# Nanobody design against a Verrucomicrobium DUF167 protein

The target is a DUF167 domain-containing protein from an unclassified Verrucomicrobium.

Target sequence: MGDDSVNVACKVTPNARRSEIIGWGADEQGRRVLLVKLAAPALEGKANKELVRFLAEWLGCAKGEVSLLRGDTSRTKLLQVPATAQERLQEV

Starting nanobody (both chains are numbered sequentially): QVQLVESGGGLVQVGGSLRLSCVVSGSSLDDNDVGWYRQAPGKRREMVADINVLGKTTYAGSVKGRFTISRDNAKKTSYLQMNNVKPEDTGVYYCRLRFLGIYWGQGTQVTVSS

Structure prediction before any mutation:
């Protein structure tokens, strides 16, 4: 038996001075997204790698427990994170 | 408010077939994985099948080759096709979503009679 997971949508802003969680917002389709600034360029998957690293650090879990499901080349990304993230996400 | 309603349960003879449906409101399926679980009396709820946002399916070993999970995102519905049912398939069947939280339906009873 393993821990369960949840999906979360993030809208990312690259090229920030530091990676940080901004809050909740909506994407162009009106979907609920977590707004995240990333200290990484938008190119060559660097933003994706920083997003996974930063979310894992922010949630206090291993990078392998955070996975990108959809949005490799999009600013709106869907990730799977440990279900324990629900409490942290509710506090944003 | 996210709501999940399972239907299609009932009495089915050993070797028969049954199709369960899970209709979702208050959320889209586009961002969700859908899971089907079951619970027999006195036992723990167990995963039966899962279909992720990309359409990849996973099955419990006990149902592989007999059950098929599917989704129709436009209708906000997931289906569980149960073929060649066995007595051990008896139980309450639940669907589950996991976008921004874990959500369960109320369940639908499946009873396999000999």
């Amino acid at each position: 038996m393993g821990d369960d997971s949840v999906n979360v949508a993030c809208k990312v802003t690259p090229n920030a001075r530091r990676s940080e969680i901004i809050g909740w917002g909506a994407d162009e389709q009106g979907r609920r997204v977590l707004l995240v600034k990333l200290a990484a360029p938008a190119l060559e998957g660097k933003a994706n790698k920083e997003l996974v690293r930063f979310l894992a650090e922010w949630l206090g879990c291993a990078k392998g427990e955070v996975s990108l499901l959809r949005g490799d080349t999009s600013r709106t990304k869907l990730l799977q994170v440990p279900a324990t993230a629900q409490e942290r996400l509710q506090e944003v | 408010q996210v709501q999940l309603v399972e239907s299609g349960g009932g009495l089915v003879q050993v070797g028969g077939s049954l199709r369960l449906s899970c209709v979702v409101s208050g959320s889209s399926l586009d961002d969700n994985d859908v899971g089907w679980y079951r619970q027999a009396p006195g036992k723990r709820r167990e995963m039966v099948a899962d279909i992720n946002v990309l359409g990849k399916t996973t099955y419990a070993g006990s149902v592989k080759g007999r059950f098929t999970i599917s989704r129709d995102n436009a209708k906000k519905t997931s289906y569980l096709q149960m073929n060649n049912v066995k007595p051990e398939d008896t139980g309450v069947y639940y669907c589950r979503l996991r976008f921004l939280g874990i959500y369960w339906g109320q369940g639908t009873q499946v009873t396999v009679s000999s």

All structures and binding outcomes here come from computational prediction, not from measurement.

## CDR1, CDR3 and the strand around target Asn7

The first design adds Asp31Ile in CDR1 and Gly101Leu in CDR3 to the starting nanobody, the initial parent sequence, and is predicted to bind far worse. The binder's Asp31 forms salt bridges with target Arg31 and Arg70, rests against Leu78 and makes a backbone hydrogen bond to Asn7, while its Gly101 only grazes target Val6 and Gln86. The variant has no reliable docked position, perhaps because isoleucine offers the arginines no polar partner.

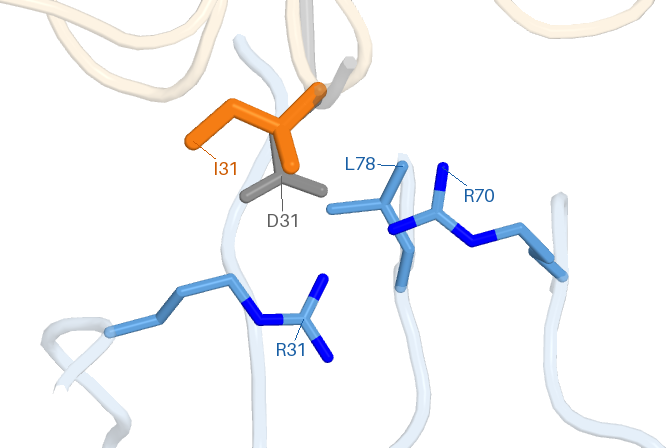
Asp31Ile overlaid on the parent pose near target Arg31, Arg70 and Leu78, with the old side chain gray, the new one orange and target residues blue. Here and below, any dashes link polar atoms that lie close in one sampled model; a bond that most other predictions lack is treated as absent in the text.

Arg98Glu with Ile102Asp, both in CDR3, is expected to hurt badly. In the parent sequence, Arg98 hydrogen-bonds to target Ser5, lies against Val6 and pairs backbones with Asn7, and Ile102 leans on target Asp4 and Val6. Placing new carboxylates near the target's acidic N-terminus may explain why no dependable complex emerges.

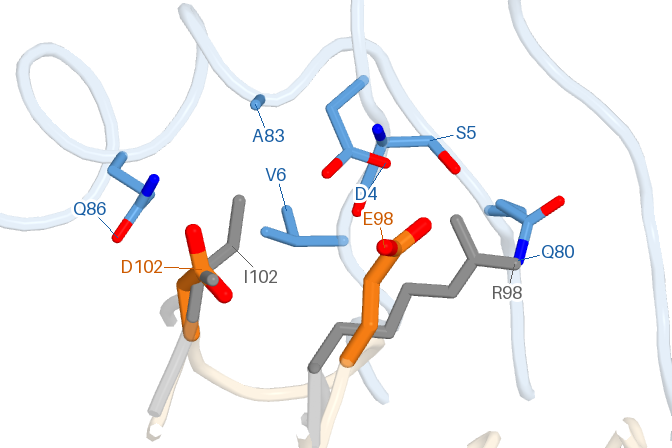
Arg98Glu and Ile102Asp overlaid on the parent pose near target Asp4, Ser5 and Val6.

The CDR3 pair Arg96Tyr and Phe99Thr is predicted to bind much worse. Tyrosine cannot keep Arg96's salt bridge to target Asp4, and threonine is probably too small to cover target Asn7, Val8, Ala9 and Leu78 as Phe99 does. Either change could account for the uncertain placement.

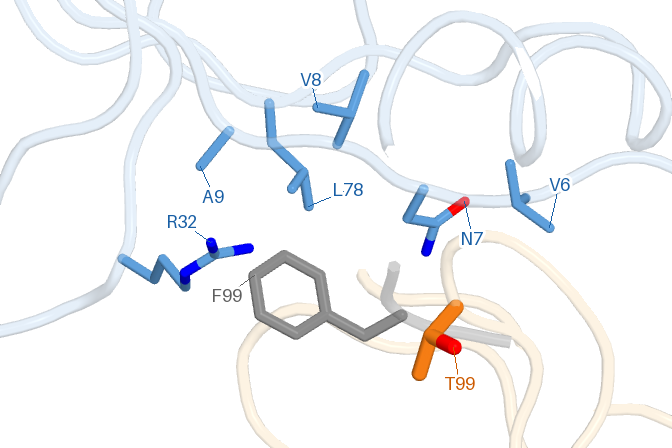
Phe99Thr overlaid on the parent pose near target Asn7, Val8, Ala9 and Leu78.

Within CDR1, Asp31Ser plus Asn32Arg is expected to hurt severely. Serine may be too short to reach target Arg70, and the binder's Asn32, which only brushes target Asn7, becomes a long cation near the target's arginines. The nanobody no longer docks convincingly.

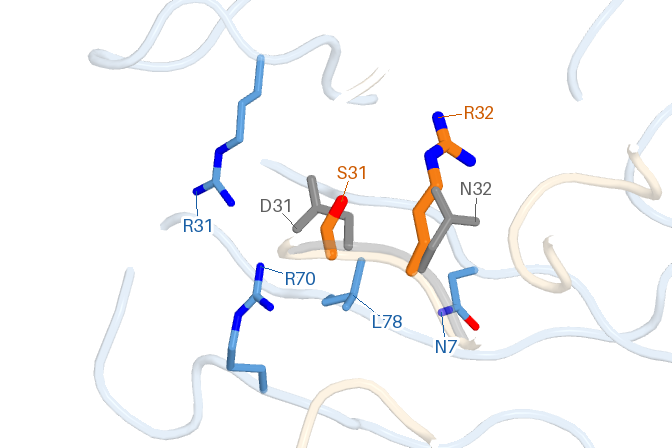
Asp31Ser and Asn32Arg overlaid on the parent pose near target Asn7, Arg31 and Arg70.

Much worse binding is predicted for Asp33Asn in CDR1 with Phe99Trp. The binder's Asp33 hydrogen-bonds to target Asn7 and Gln80, and asparagine would turn one of its acceptor oxygens into a donor group. Tryptophan stays aromatic but may overfill the space beside the target strand. With the pose unresolved, neither explanation can be confirmed.

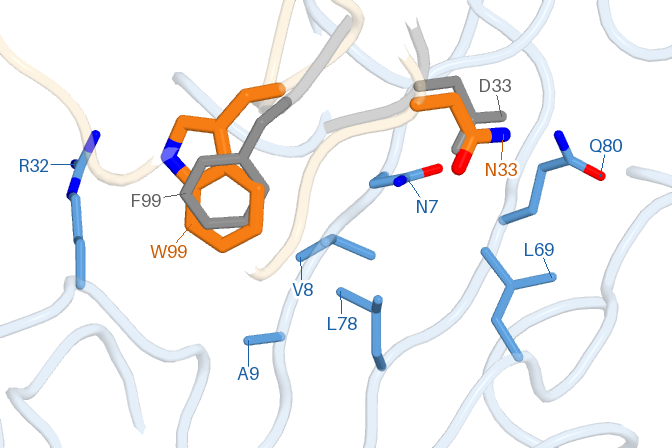
Phe99Trp and Asp33Asn with target Asn7, Val8, Ala9, Leu78 and Gln80.

## The surfaces around target Leu69, Leu78 and Val8

Leu54Ile in CDR2, together with Phe99Ile, is predicted to bind far worse. The binder's Leu54 makes only glancing contact with target Leu69, so suspicion falls more on Phe99. A branched aliphatic group may be a poor substitute for a flat ring against the target strand, although no trustworthy pose is available to show it.

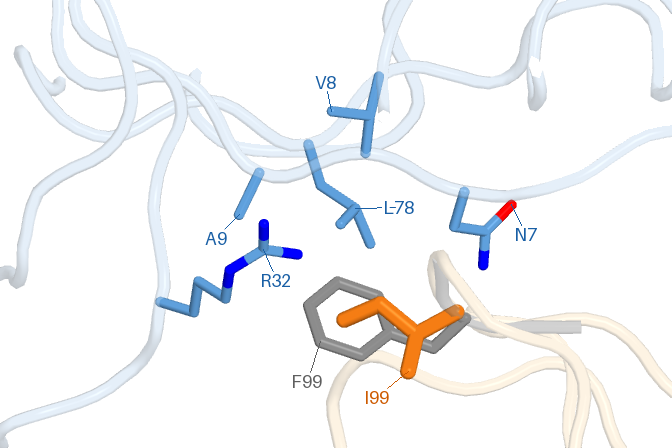
Phe99Ile with target Asn7, Val8, Ala9 and Leu78.

Combining Asp31Ser with Asn32Pro is expected to do considerable harm. Serine again removes the salt bridges to target Arg31 and Arg70, and proline could distort the CDR1 backbone that meets target Asn7. The binding mode becomes uncertain, and the shared serine is a suspect but has not been tested alone.

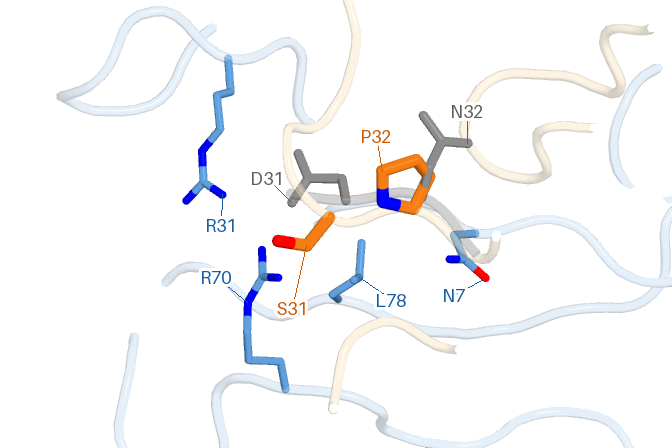
Asp31Ser and Asn32Pro overlaid on the parent pose near target Asn7, Arg31 and Arg70.

The design carrying Arg96Ser and Leu100Lys in CDR3 is predicted to bind much worse. The binder's Leu100 pairs its backbone with target Asn7 and nestles against Val8, Trp24 and Arg32. Lysine would bring a positive charge into that largely nonpolar site, next to an arginine, while serine gives up the salt bridge to target Asp4. No clear pose survives.

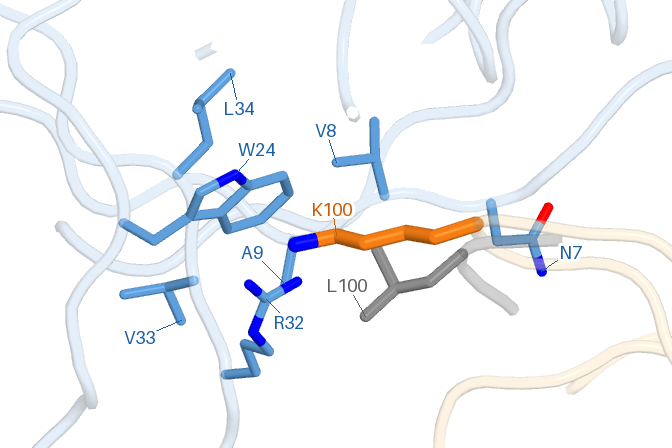
Leu100Lys overlaid on the parent pose near target Val8, Trp24 and Arg32.

Arg98Leu and Phe99Tyr together are expected to hurt greatly. Leucine has no polar group for the target's Ser5 or Asn7, and tyrosine adds a hydroxyl that may find no partner near target Ala9 and Leu78. These are only possibilities, since the complex is not predicted with confidence.

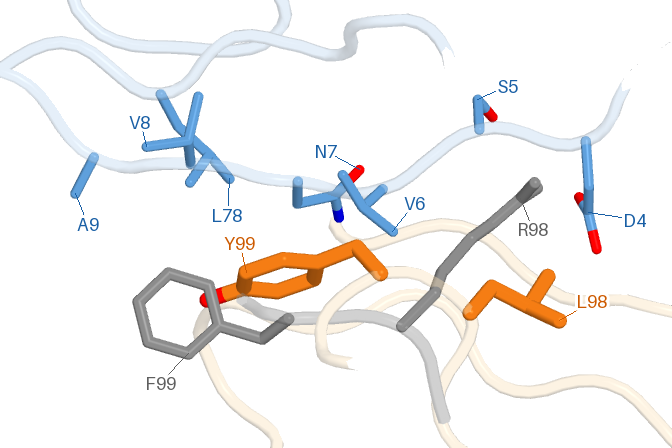
Phe99Tyr and Arg98Leu overlaid on the parent pose near target Ser5, Asn7, Ala9 and Leu78.

## CDR2 and CDR3 across the target's strands

With Asp30Gln in CDR1 and Val53Arg in CDR2, the nanobody is predicted to bind far worse. Its Asp30 makes a backbone hydrogen bond to target Arg70, and its Val53 sits against target Leu69 and Leu78. A long, charged arginine seems ill suited to this leucine patch, which may be why the docking becomes unreliable.

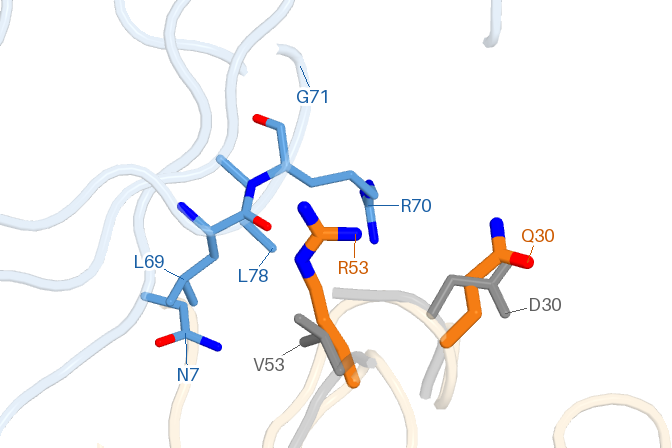
Val53Arg and Asp30Gln overlaid on the parent pose near target Leu69, Arg70 and Leu78.

Leu54Arg with Phe99Asp is expected to hurt heavily. Arginine replaces a light contact with target Leu69, and aspartate puts a small charged group where the ring covered target Val8, Ala9 and Leu78. Losing that cover is a plausible reason for the lack of a credible pose.

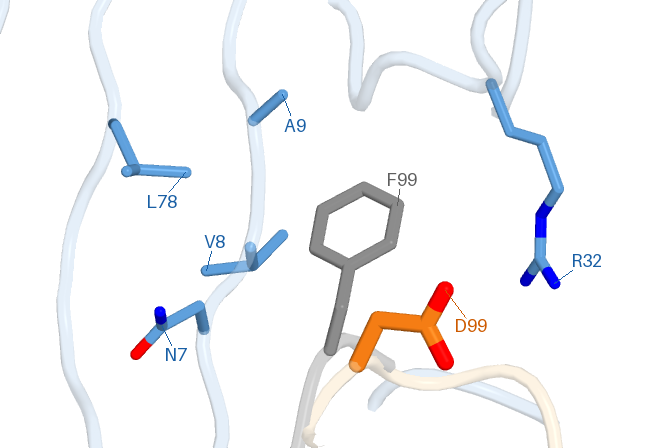
Phe99Asp with target Asn7, Val8, Ala9 and Leu78.

The CDR3 combination of Arg98Thr and Gly101His is predicted to bind better. Thr98 gives up arginine's contacts with target Ser5 and Val6 but retains the backbone pairing with Asn7. Where glycine hardly reached the target, His101 now lies against Gln86, in a helix, and hydrogen-bonds to it. The binder's Ile102 also gains a backbone hydrogen bond to that glutamine. The added helix contact may outweigh the losses, though neither mutation is tested alone. Both carry forward into the new parent sequence.

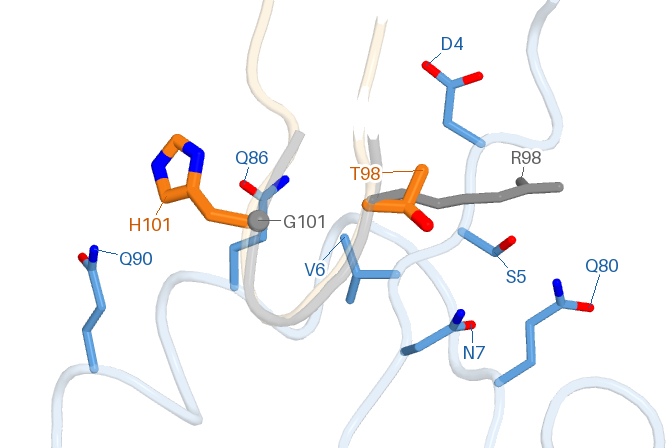
Arg98Thr and Gly101His with target Ser5, Val6, Asn7 and Gln86.

On this parent sequence, Thr98Lys with Leu100Val is expected to hurt badly. Both binder positions pair backbones with target Asn7. Valine may fall short of target Val8, Trp24 and Arg32, which leucine reaches. Lysine's length and charge are an incomplete explanation, because arginine docked at position 98 earlier. The variant's placement is unresolved.

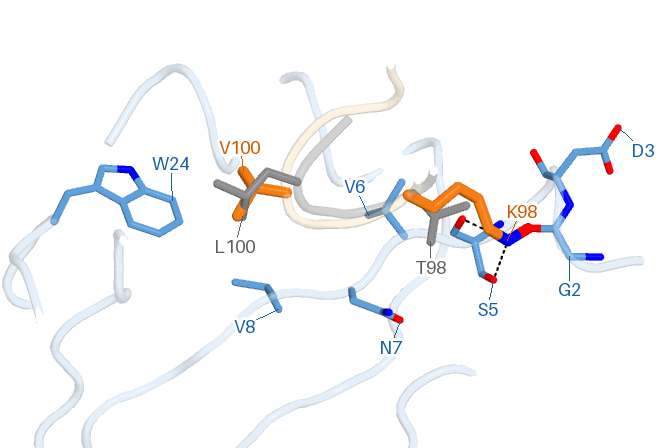
Leu100Val and Thr98Lys with target Val6, Asn7, Val8 and Trp24.

## Polar contacts from target Asp4 to Arg70

Asp30Glu plus Asp31Thr is predicted to bind much worse. Glutamate keeps the charge of the binder's Asp30 but lengthens the side chain near target Arg70. Threonine removes Asp31's salt bridges to target Arg31 and Arg70, and its short, branched shape may not reach either. The nanobody finds no convincing position.

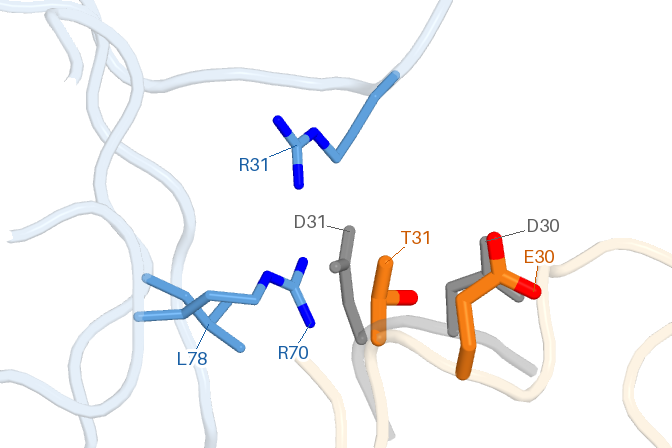
Asp31Thr and Asp30Glu overlaid on the parent pose near target Arg31, Arg70 and Leu78.

A large loss is expected from Asp30Lys with Asp33Tyr. Lysine reverses a charge close to the target's Arg31 and Arg70, and tyrosine is probably too bulky to reproduce Asp33's hydrogen bonds to target Asn7 and Gln80. The resulting pose is too uncertain to separate these effects.

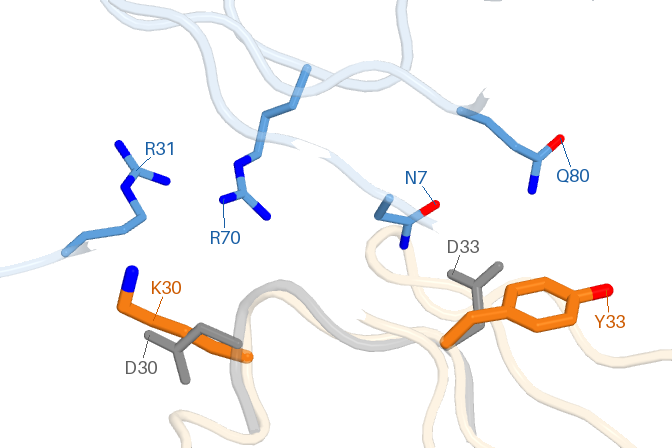
Asp33Tyr and Asp30Lys overlaid on the parent pose near target Asn7, Arg31, Arg70 and Gln80.

The design with Arg96Asn and Thr98Tyr is predicted to bind far worse. Asparagine lacks the reach and charge that let Arg96 meet target Asp4, and a rigid ring at binder position 98 might crowd the backbone pairing with target Asn7. No reliable complex is obtained.

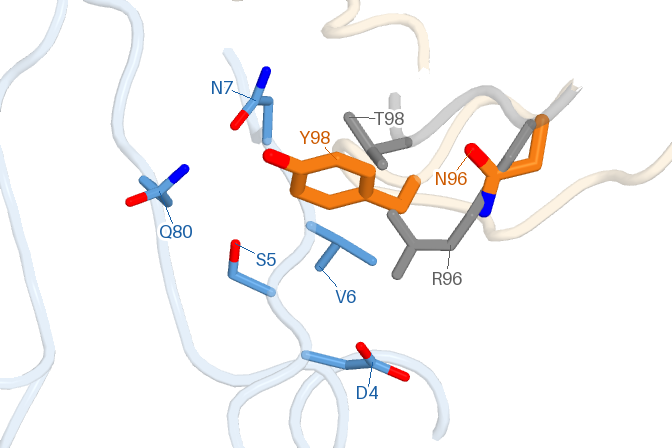
Thr98Tyr and Arg96Asn overlaid on the parent pose near target Asp4, Ser5 and Asn7.

Asp31Leu paired with Val53Ile is expected to hurt severely. Leucine resembles aspartate in shape but cannot hydrogen-bond to the target's arginines through its side chain. Isoleucine is a modest enlargement against target Leu69 and Leu78, so the lost polarity seems the likelier cause of the doubtful docking.

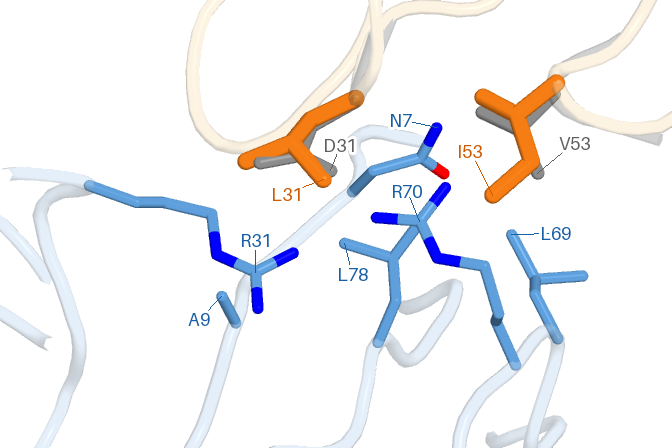
Asp31Leu and Val53Ile overlaid on the parent pose near target Arg31, Leu69, Arg70 and Leu78.

Asp31Asn together with Thr98Asn is expected to help. The binder's Asn31 trades the salt bridges for a hydrogen bond to target Arg70, keeping its contacts with Asn7 and Leu78, while the binder's Asp30 takes over the salt bridge to target Arg31. Asn98 preserves the backbone pairing with target Asn7, adds another hydrogen bond to it and rests against Val6.

The contacts shift elsewhere too. The binder's Arg96 exchanges its salt bridge with target Asp4 for a hydrogen bond to the Gly2 backbone, and framework Tyr37 bonds to the backbone of target Asp3. Binder Phe99 leaves target Leu78, and binder Ile102 leaves target Asp4. The richer hydrogen bonding plausibly explains the predicted gain, but the credit belongs to the pair, and both mutations join the parent sequence.

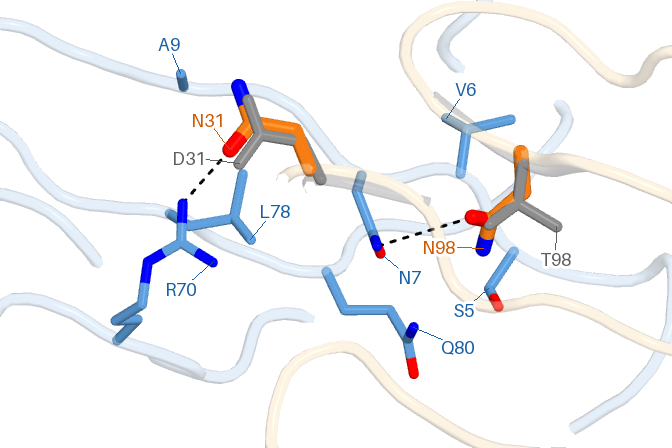
Asp31Asn and Thr98Asn with target Val6, Asn7, Arg70 and Leu78.

From there, Asp33Glu with Phe99Asp is predicted to bind much worse. The longer glutamate may misalign the hydrogen bonds to target Asn7 and Gln80, and aspartate removes the ring that lies over target Asn7, Val8 and Ala9. Confidence in the pose is lost.

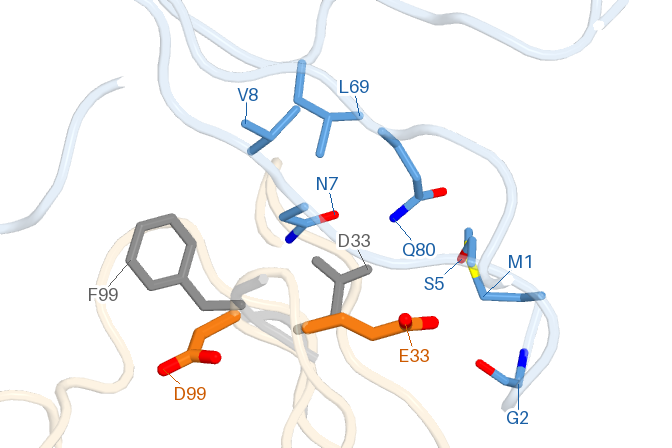
Phe99Asp and Asp33Glu overlaid on the parent pose near target Asn7, Val8 and Gln80.

## The complete interface

The best design overall carries Asp31Asn, Arg98Asn and Gly101His. It is predicted to bind far better than the starting nanobody, with a confidently modelled interface.

Final sequence: QVQLVESGGGLVQVGGSLRLSCVVSGSSLDNNDVGWYRQAPGKRREMVADINVLGKTTYAGSVKGRFTISRDNAKKTSYLQMNNVKPEDTGVYYCRLNFLHIYWGQGTQVTVSS

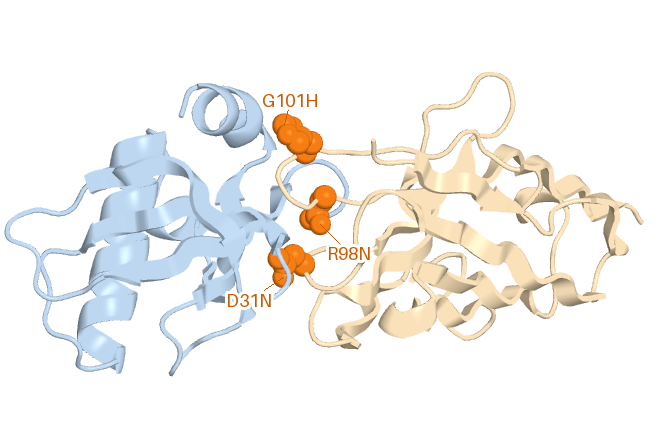
The final complex, with the target pale blue, the binder pale orange and side chains that differ from the start shown as orange spheres.

The predictions favor a CDR3 that pairs with the target strand at Asn7 through the backbones of binder positions 98 and 100. A compact polar residue, asparagine or threonine, suits 98. Phenylalanine at 99 covers target Asn7 to Ala9, and leucine at 100 reaches target Val8, Trp24 and Arg32. On the flanks, binder Arg96 and Tyr37 engage the target's N-terminal loop, and Ile102 meets target Val6 and Gln86. His101 accompanies a predicted gain, although it is not among the final model's main contacts.

In CDR1, the models favor aspartate at 30 for target Arg31 and at 33 for target Asn7 and Gln80. Position 31 appears to need the shape and hydrogen bonding of asparagine or aspartate to meet target Arg70, with charge optional. In CDR2, a small hydrophobic valine at 53 fits target Leu69 and Leu78.

The predictions discourage replacing Phe99, even with another aromatic, and putting hydrophobic or short hydroxyl side chains at binder position 31. They also argue against removing Arg96, adding acids near the target's N-terminus, and placing positive charge against its arginines or nonpolar patches. Because every mutation is tested with a partner, these preferences are inferences from pairs of changes.